The target was the molybdopterin synthase sulfur carrier subunit from Bacillaceae: MIKVLFFAELEEIVGTREFTIDQTEMTALEVKEFLKKQFPTLPVDRAMMAVNEEYVEETDVVKANDIVAFIPPVSGG

The starting binder was an antibody Fv: VH: QVQLVQSGAEVKKPGASVKVSCKASGYTFTDHSLHWVRQAPGQGLEWMGRIRVYSGYAKYAPRLQDRVTMTRDTSTSTVYMELSSLRSEDTAVYYCARLTIGLIDDDPAEDYWGQGTTVTVSS VL: DVVMTQSPLSLPVTLGQPASISCKSSQSLLNIFGYNMLNWFQQRPGQSPRRLIYKGSNRASGVPDRFSGSGSGTDFTLKISRVEAEDVGVYYCMQTLPMQATFGQGTRLEIK

This is the structural model for those sequences.
């Protein structure tokens, strides 16, 4: 199980903070593509993606029990 | 008990490469990233990069990106840092470290450092 | 790139007196969760670095309460309320906001 968290405006679009993917391993890109199918209006490509508290890029790999977070782009503060 | 044990001191000539190892124990190796930080004699700390151990994906400091490679061997719970095209300015102590980033949660930071590996590049 | 600037670079202090170290970043370190992604590390002579402060003001486990961090955004301060002999060493701020980390130049604390 891969847990996905959504923050700020992304949570509003999805309607929940948390979503679970029933997979044991995925690339970060595969997670994005899965979420686009589940939530067609979700702007995943504009969001920053983190895994276990660290930002990642699309070629990185997510495993079971990892926590994936989608975060709106950083404002300057 | 978490431990990071690094390989021994190295002496290299300019133009060579060096590969420093960091063997981890006391935790699930693939659940964490490892960072590399170096310190030239009398100088400050310089972050070199980090590797996500599970995936092998690494992010490097831009200044070193063209000369540094980080890899891991999950069967020996070991991370490697290789620096190529060595120069005298690469003379430093090289540390591996498991560092908490804490981007989202507010859990306390937990850090573990290796003992350091001295690399000397003499011309 | 984020530039981290410390001052002073050398800090002689009388034993038992307070010490204060400034760290400034070229951009805000405040993230959307309200955390300042700024850390303070101590390196005693001949030792590996040790984290003292995370997220601007939180003391790491086992760190004496004479160490405190303050500041937000771009301006941060590490304070030692009463300097002890064991506090001799170099102190570094470090940012972790982007996908990479950056240390300040370091502040060498010495007993005068």
């Amino acid at each position: 199980m891969i847990k996905v968290l959504f923050f700020a405006e992304l949570e509003e679009i999805v309607g929940t903070r948390e979503f679970t993917i029933d997979q044991t391993e995925m690339t970060a890109l595969e997670v994005k593509e899965f979420l686009k199918k589940q939530f067609p209006t979700l702007p995943v490509d504009r969001a920053m993606m983190a895994v276990n508290e660290e930002y990642v890029e699309e070629t990185d790999v997510v495993k079971a029990n990892d926590i994936v977070a989608f975060i709106p782009p950083v404002s300057g503060g | 008990q978490v431990q990071l044990v690094q390989s021994g001191a190295e002496v290299k000539k300019p133009g060579a490469s060096v590969k420093v190892s960091c063997k981890a124990s006391g935790y699930t190796f693939t659940d964490h990233s490892l960072h590399w930080v170096r310190q030239a004699p009398g100088q400050g700390l310089e972050w070199m990069g980090r590797i996500r151990v599970y995936s092998g994906y690494a992010k490097y400091a831009p200044r070193l990106q063209d000369r540094v490679t980080m890899t891991r061997d999950t069967s020996t719970s070991t991370v490697y840092m290789e620096l190529s095209s060595l120069r005298s300015e690469d003379t430093a102590v090289y540390y591996c470290a498991r560092l908490t980033i804490g981007l989202i949660d507010d859990d306390p930071a937990e850090d573990y450092w290796g003992q350091g590996t001295t690399v000397t590049v003499s011309s | 790139d984020v530039v981290m600037t410390q001052s002073p670079l050398s800090l002689p202090v009388t034993l038992g007196q307070p010490a204060s170290i400034s760290c400034k970043s070229s951009q805000s370190l405040l993230n959307i969760f309200g955390y300042n992604m700024l850390n303070w590390f101590q390196q005693r002579p001949g030792q590996s670095p040790r984290r003292l402060i995370y997220k601007g003001s939180n003391r790491a486990s086992g760190v004496p309460d004479r160490f405190s961090g303050s500041g937000s955004g771009t301006d941060f301060t590490l304070k030692i309320s009463r300097v002890e002999a064991e506090d001799v060493g170099v102190y570094y701020c470090m940012q972790t906001l982007p996908m990479q980390a950056t240390f300040g130049q370091g502040t060498r604390l010495e007993i005068k």

H: and L: mark heavy- and light-chain residues, numbered sequentially along each chain; unprefixed residues are the target's. The site combined an acidic stretch (Glu53, Glu54, Glu57, Asp60) with hydrophobic strand residues such as Phe7 and Ile71. All structures and binding changes were computed, not measured in the lab. Each candidate was compared with its template, the best design up to that point.

## Candidate 1: H:Arg52 to Lys

In CDR-H2, H:Arg52 formed a salt bridge with Asp60, hydrogen-bonded to the Val61 backbone and lay against Val51. With Lys there, predicted affinity declined sharply. No reliable pose emerged. Lys keeps the charge, so the reach and hydrogen-bonding geometry of the guanidinium group probably mattered.

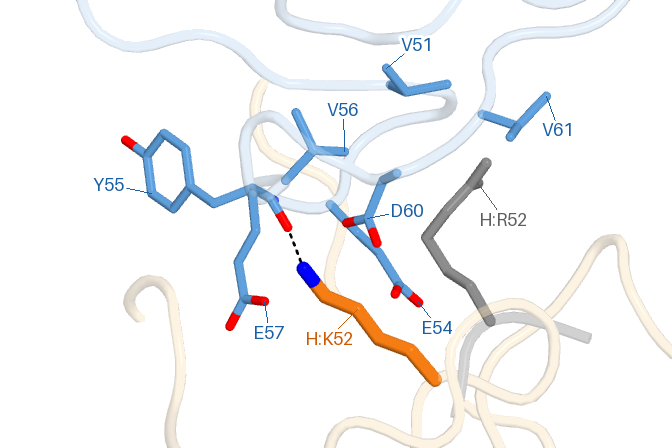
H:Arg52 to Lys, with the old side chain gray, the new one orange, and target residues including Val51, Asp60 and Val61 blue. Dashes in these pictures mark polar contacts in a single prediction; the description keeps to bonds found in a majority of the models.

## Candidate 2: H:Arg52 to Val

The same Asp60 partner was replaced by a short, branched hydrophobe. This variant was predicted to bind far worse. It could not be placed with confidence, but Val can supply neither a salt bridge nor a side-chain hydrogen bond.

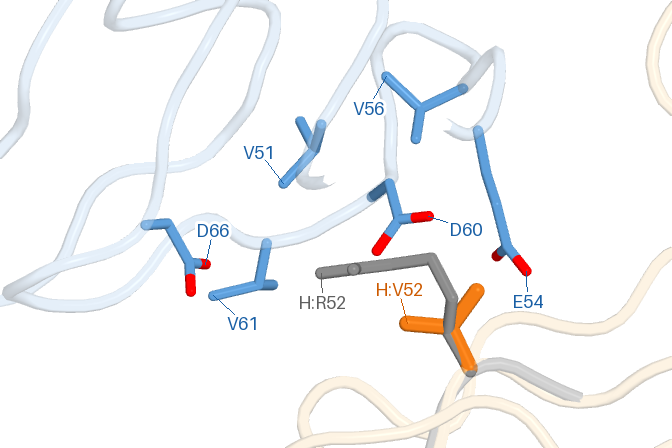
H:Arg52 to Val, overlaid on the template's pose near Val51, Asp60 and Val61.

## Candidate 3: L:Ile32 to Leu

L:Ile32 in CDR-L1 rested against Ile71. Per the model, Leu probably impaired recognition of the target. The resulting pose was uncertain; since the two residues are isomers, side-chain shape was the likely issue.

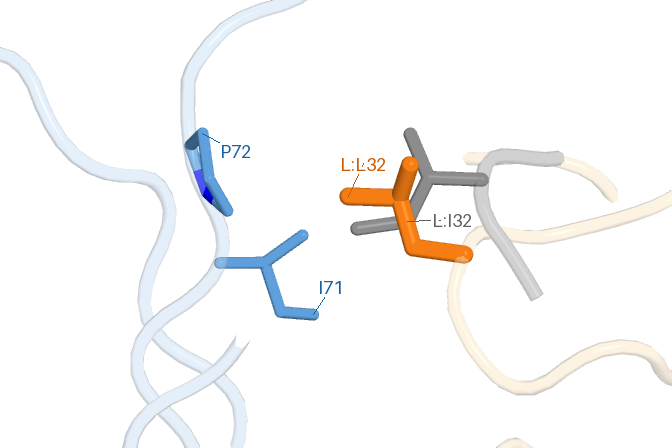
L:Ile32 to Leu, beside Ile71 and Pro72.

## Candidate 4: H:Lys59 to Asn, H:Gly102 to Arg

H:Lys59 formed a salt bridge with Glu57, while H:Gly102 in CDR-H3 only grazed Glu53. Against the template, the pair lost heavily on predicted affinity and gave no dependable pose. Removing a charge pair or crowding the loop could each have been responsible.

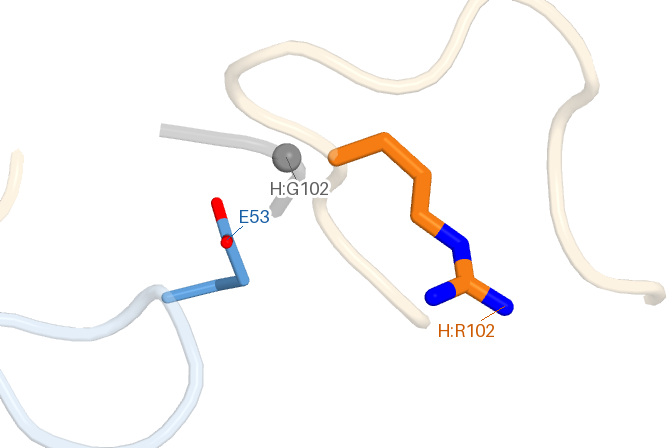
H:Gly102 to Arg, overlaid on the template's pose near Glu53.

## Candidate 5: L:Met99 to Tyr

L:Met99 in CDR-L3 lay against Tyr55 and Glu57. For the Tyr variant, computed affinity declined. Its contacts could not be established, though a rigid ring may have fitted less readily than flexible Met.

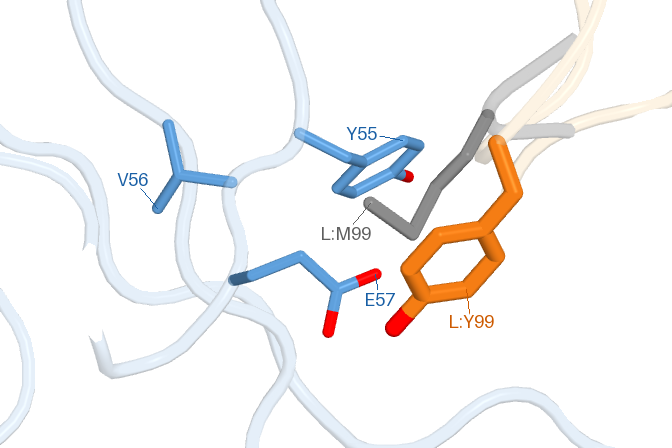
L:Met99 to Tyr, with Tyr55, Val56 and Glu57.

## Candidate 6: H:Thr30 to Ile, H:Tyr57 to Arg

H:Thr30 made marginal contact with Lys63, whereas H:Tyr57 hydrogen-bonded to Glu57 and leaned on it and Asp60. The variant was expected to bind much worse. No convincing pose was found. Losing the ring's packing may have outweighed any benefit of positive charge, but neither substitution was tested alone.

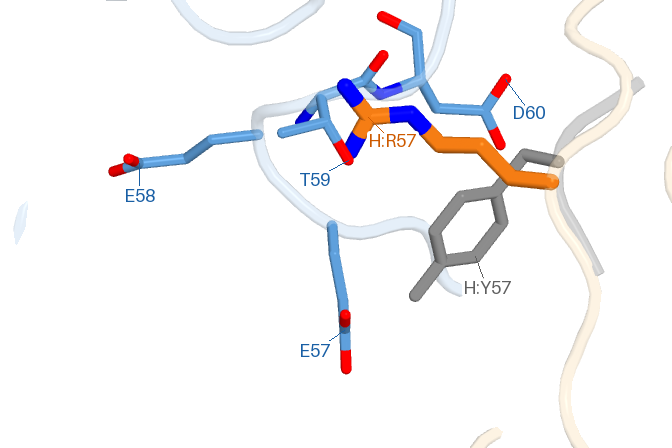
H:Tyr57 to Arg, overlaid on the template's pose near Glu57, Thr59 and Asp60.

## Candidate 7: H:Ile104 to Tyr

H:Ile104 in CDR-H3 touched Phe7, Glu53 and Ile71, and its backbone hydrogen-bonded to Glu53. Per the model, Tyr greatly enhanced recognition, and this candidate became the template.

The new residue kept the Phe7 and Glu53 contacts, including the backbone bond, and exchanged Ile71 for Leu5 and Ala69. Its broad ring probably covered the hydrophobic face of the strands more fully.

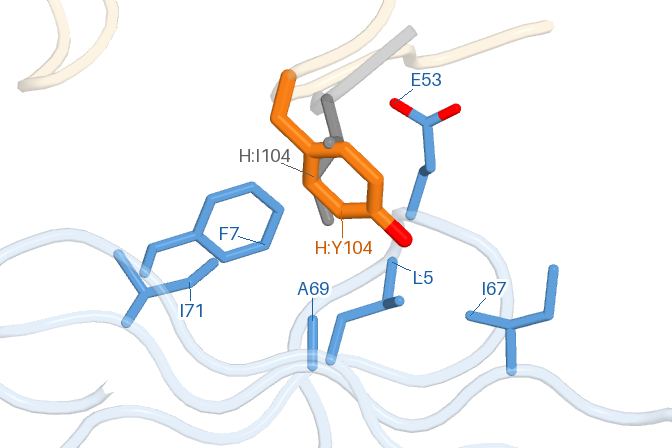
H:Ile104 to Tyr, among Leu5, Phe7, Glu53, Ala69 and Ile71.

## Candidate 8: H:Tyr104 to Phe, L:Pro98 to Gly

H:Tyr104 spanned Leu5, Phe7, Glu53 and Ala69, and L:Pro98 sat against Tyr55. The double variant lost to the template on modelled affinity.

H:Phe104 no longer reached Leu5, and L:Gly98 scarcely met Tyr55. Nearby, H:Leu103 gained contacts with Glu53 and Glu54, while H:Asp105 stopped packing against Glu53. Thinner packing at either substituted position, or a looser CDR-L3, could explain the decline.

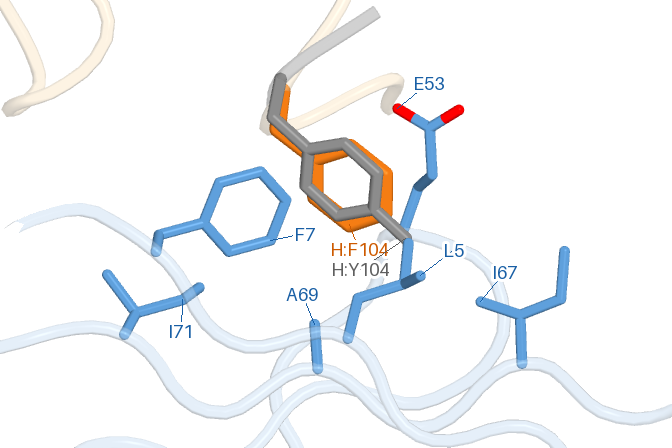
H:Tyr104 to Phe, with Leu5, Phe7, Glu53 and Ala69.

## Candidate 9: H:Arg50 to Ile

H:Arg50 in CDR-H2 made a salt bridge with Glu54 and a hydrogen bond to the Tyr55 backbone. Predicted affinity fell with Ile. The shorter side chain only brushed Glu54, and L:Met99 lost its Glu57 contact. This spot seemed to need a long, charged hydrogen-bond donor.

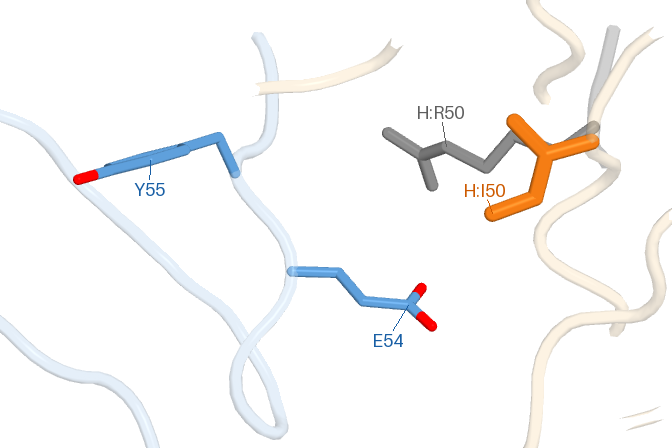
H:Arg50 to Ile, next to Glu54 and Tyr55.

## Candidate 10: H:Tyr54 to Arg, H:Asp107 to Arg

H:Tyr54 hydrogen-bonded to Glu25 and also contacted Val61 and Lys63; H:Asp107 in CDR-H3 had no consistent target partner. The variant was predicted to bind better, and both substitutions were carried forward.

H:Arg54 lay along Lys63 and formed a salt bridge with Asp66, while H:Arg107 paired with Glu53. H:Tyr57 shifted its packing from Glu57 to Thr59 and Val61. Better charge matching probably outweighed the costs: the bridges from H:Asp31 to Lys63 and H:Arg50 to Glu54 disappeared, and framework H:Arg72 came near the like-charged Lys63. Neither substitution could be credited separately.

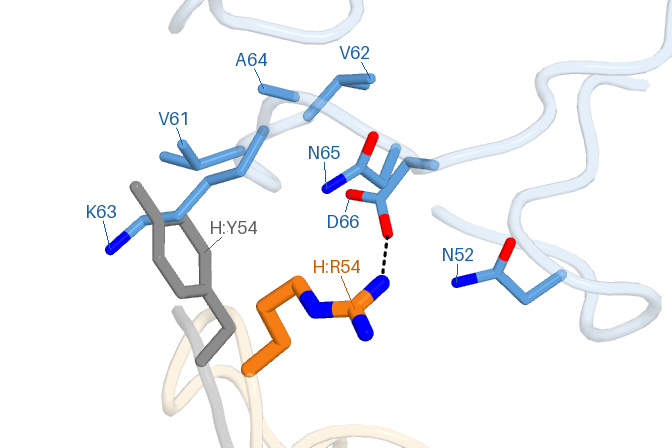
H:Tyr54 to Arg, near Val61, Lys63 and Asp66.

## Candidate 11: H:Arg52 to Ser

In this template, H:Arg52 bridged both Asp60 and Asp66 while retaining its Val51 and Val61 contacts. Per the model, Ser severely impaired recognition. There was no trustworthy pose, but a small neutral residue presumably could not serve those carboxylates.

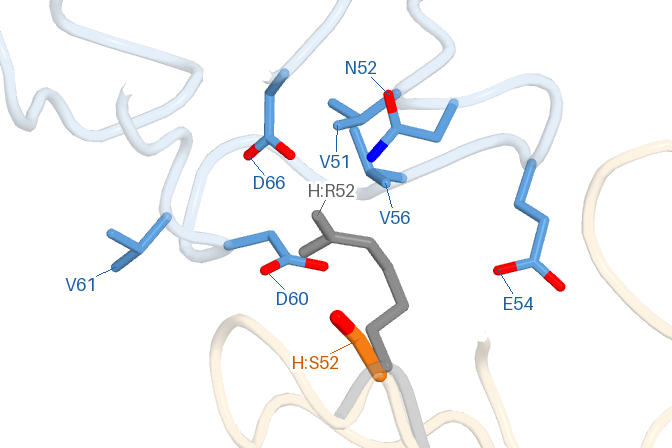
H:Arg52 to Ser, overlaid on the template's pose near Val51, Asp60, Val61 and Asp66.

## Candidate 12: H:Leu103 to Tyr, L:Phe33 to Asp

H:Leu103 contacted Glu53 and Tyr55, and L:Phe33 covered Phe7 and Ile71. Against the template, this pair lost on predicted affinity.

The pose shifted. H:Tyr103 kept its backbone bond to Glu53 but moved onto Phe7, Ile71 and Pro72, while L:Asp33 met Ala8. CDR-H1 gained hydrogen bonds to Glu54, but H:Arg50 and H:Arg52 lost theirs to the target backbone. Putting a carboxylate by the hydrophobic patch was a plausible cause, though the larger ring may also have contributed.

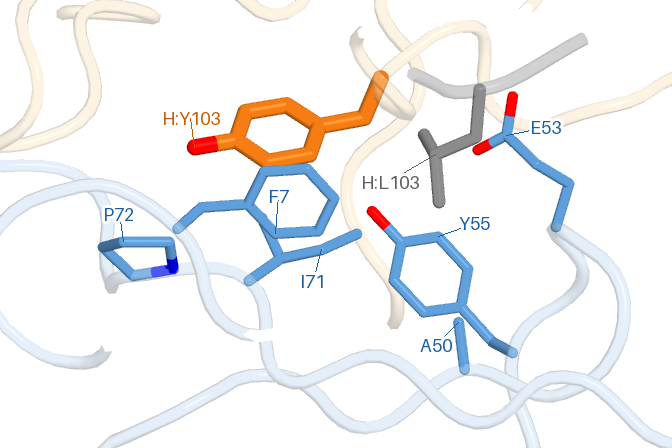
H:Leu103 to Tyr, with Phe7, Glu53, Tyr55, Ile71 and Pro72.

## Candidate 13: H:Asp105 to Phe, L:Phe33 to Val

H:Asp105 sat close to the similarly charged Glu53, and L:Phe33 again lay on Phe7 and Ile71. Computed affinity declined for this variant.

H:Phe105 contacted Leu5 and Glu53, with a backbone bond to the latter, and H:Tyr104 reached Ile71. However, L:Val33 retained only Phe7, and H:Tyr57 lost Val61. Shrinking L:Phe33 may have cost more than relieving the repulsion gained, although the effects were not separated.

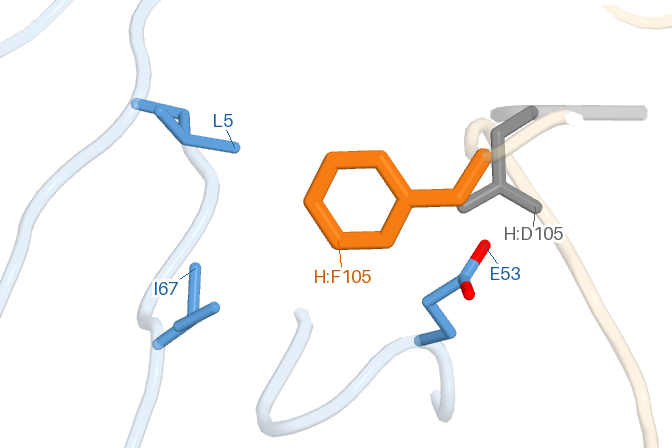
H:Asp105 to Phe, beside Leu5, Glu53 and Ile67.

## Candidate 14: H:Ile101 to Val

H:Ile101 made only glancing contact with Glu53 and Glu54 in the template. The Val variant was predicted to bind better and became the new template.

Val itself just skimmed Glu53, so its own contacts did not explain the gain. Elsewhere, H:Arg50 regained its Glu54 salt bridge and H:Arg54 added contacts with Lys63 and Asp66, while H:Arg52 lost its bonds to Val61 and Asp66. The smaller side chain may have let neighbouring loops settle differently.

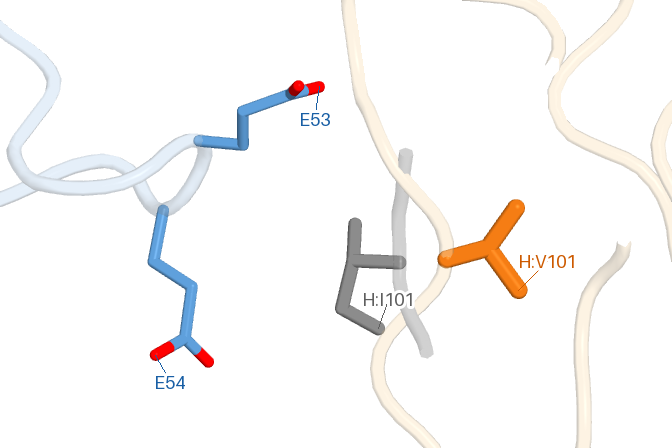
H:Ile101 to Val, near Glu53 and Glu54.

## Candidate 15: H:Tyr57 to His

H:Tyr57 lay across Thr59, Asp60 and Val61 and hydrogen-bonded to the Thr59 backbone. Per the model, His probably left recognition intact, and the template was kept. H:His57 contacted Glu57 and Asp60 and hydrogen-bonded to Thr59, suggesting that another polar ring could do a similar job.

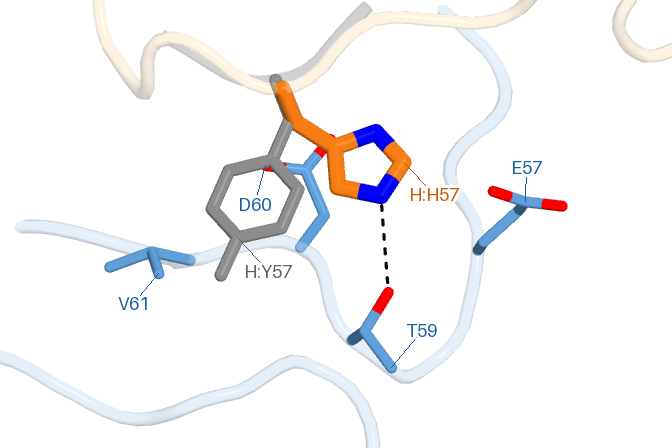
H:Tyr57 to His, with Glu57, Thr59, Asp60 and Val61.

## The best design and what the predictions favored

Candidate 14 ranked highest, far above the start in predicted binding. It carried H:Tyr54 to Arg, H:Ile101 to Val, H:Ile104 to Tyr and H:Asp107 to Arg.

Its sequence was: VH: QVQLVQSGAEVKKPGASVKVSCKASGYTFTDHSLHWVRQAPGQGLEWMGRIRVRSGYAKYAPRLQDRVTMTRDTSTSTVYMELSSLRSEDTAVYYCARLTVGLYDDRPAEDYWGQGTTVTVSS VL: DVVMTQSPLSLPVTLGQPASISCKSSQSLLNIFGYNMLNWFQQRPGQSPRRLIYKGSNRASGVPDRFSGSGSGTDFTLKISRVEAEDVGVYYCMQTLPMQATFGQGTRLEIK

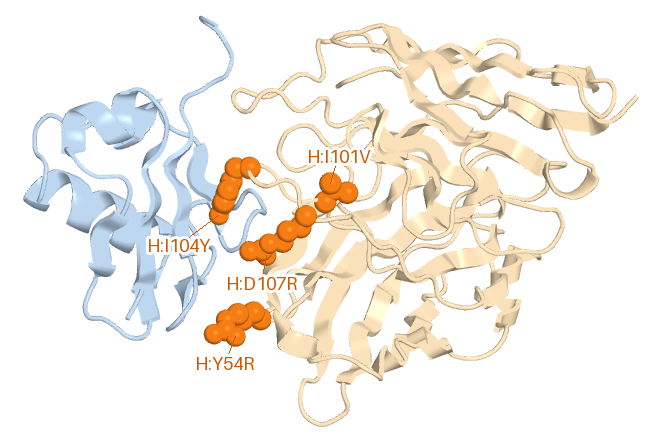
The final complex, with the target pale blue, the binder pale orange and side chains that differ from the start as orange spheres.

For the acidic loops, the predictions favored long, positive side chains: H:Arg52 at Asp60 above all, and H:Arg50 at Glu54. H:Lys59 at Glu57, H:Arg54 at Asp66 and H:Arg107 were supported only by paired substitutions, and the H:Arg107 salt bridge was absent from the final model. A polar ring, H:Tyr57 or H:His57, suited the surface around Thr59 and Asp60.

For the hydrophobic strands, they favored H:Tyr104 over Leu5, Phe7 and Ala69, with branched L:Ile32 and probably aromatic L:Phe33 around Ile71. H:Leu103, L:Pro98 and L:Met99 provided nonpolar packing on Tyr55, the CDR-H3 backbone held Glu53, and compact H:Val101 was preferred to Ile.

They argued against replacing H:Arg52, even with Lys, making H:Arg50 hydrophobic, or swapping L:Met99 for a bulky ring, and more tentatively against shrinking or charging L:Phe33. Simply adding Arg was not enough: the candidates containing H:Arg57 or H:Arg102 both fared far worse, so charge appeared to help only where the side chain also fitted.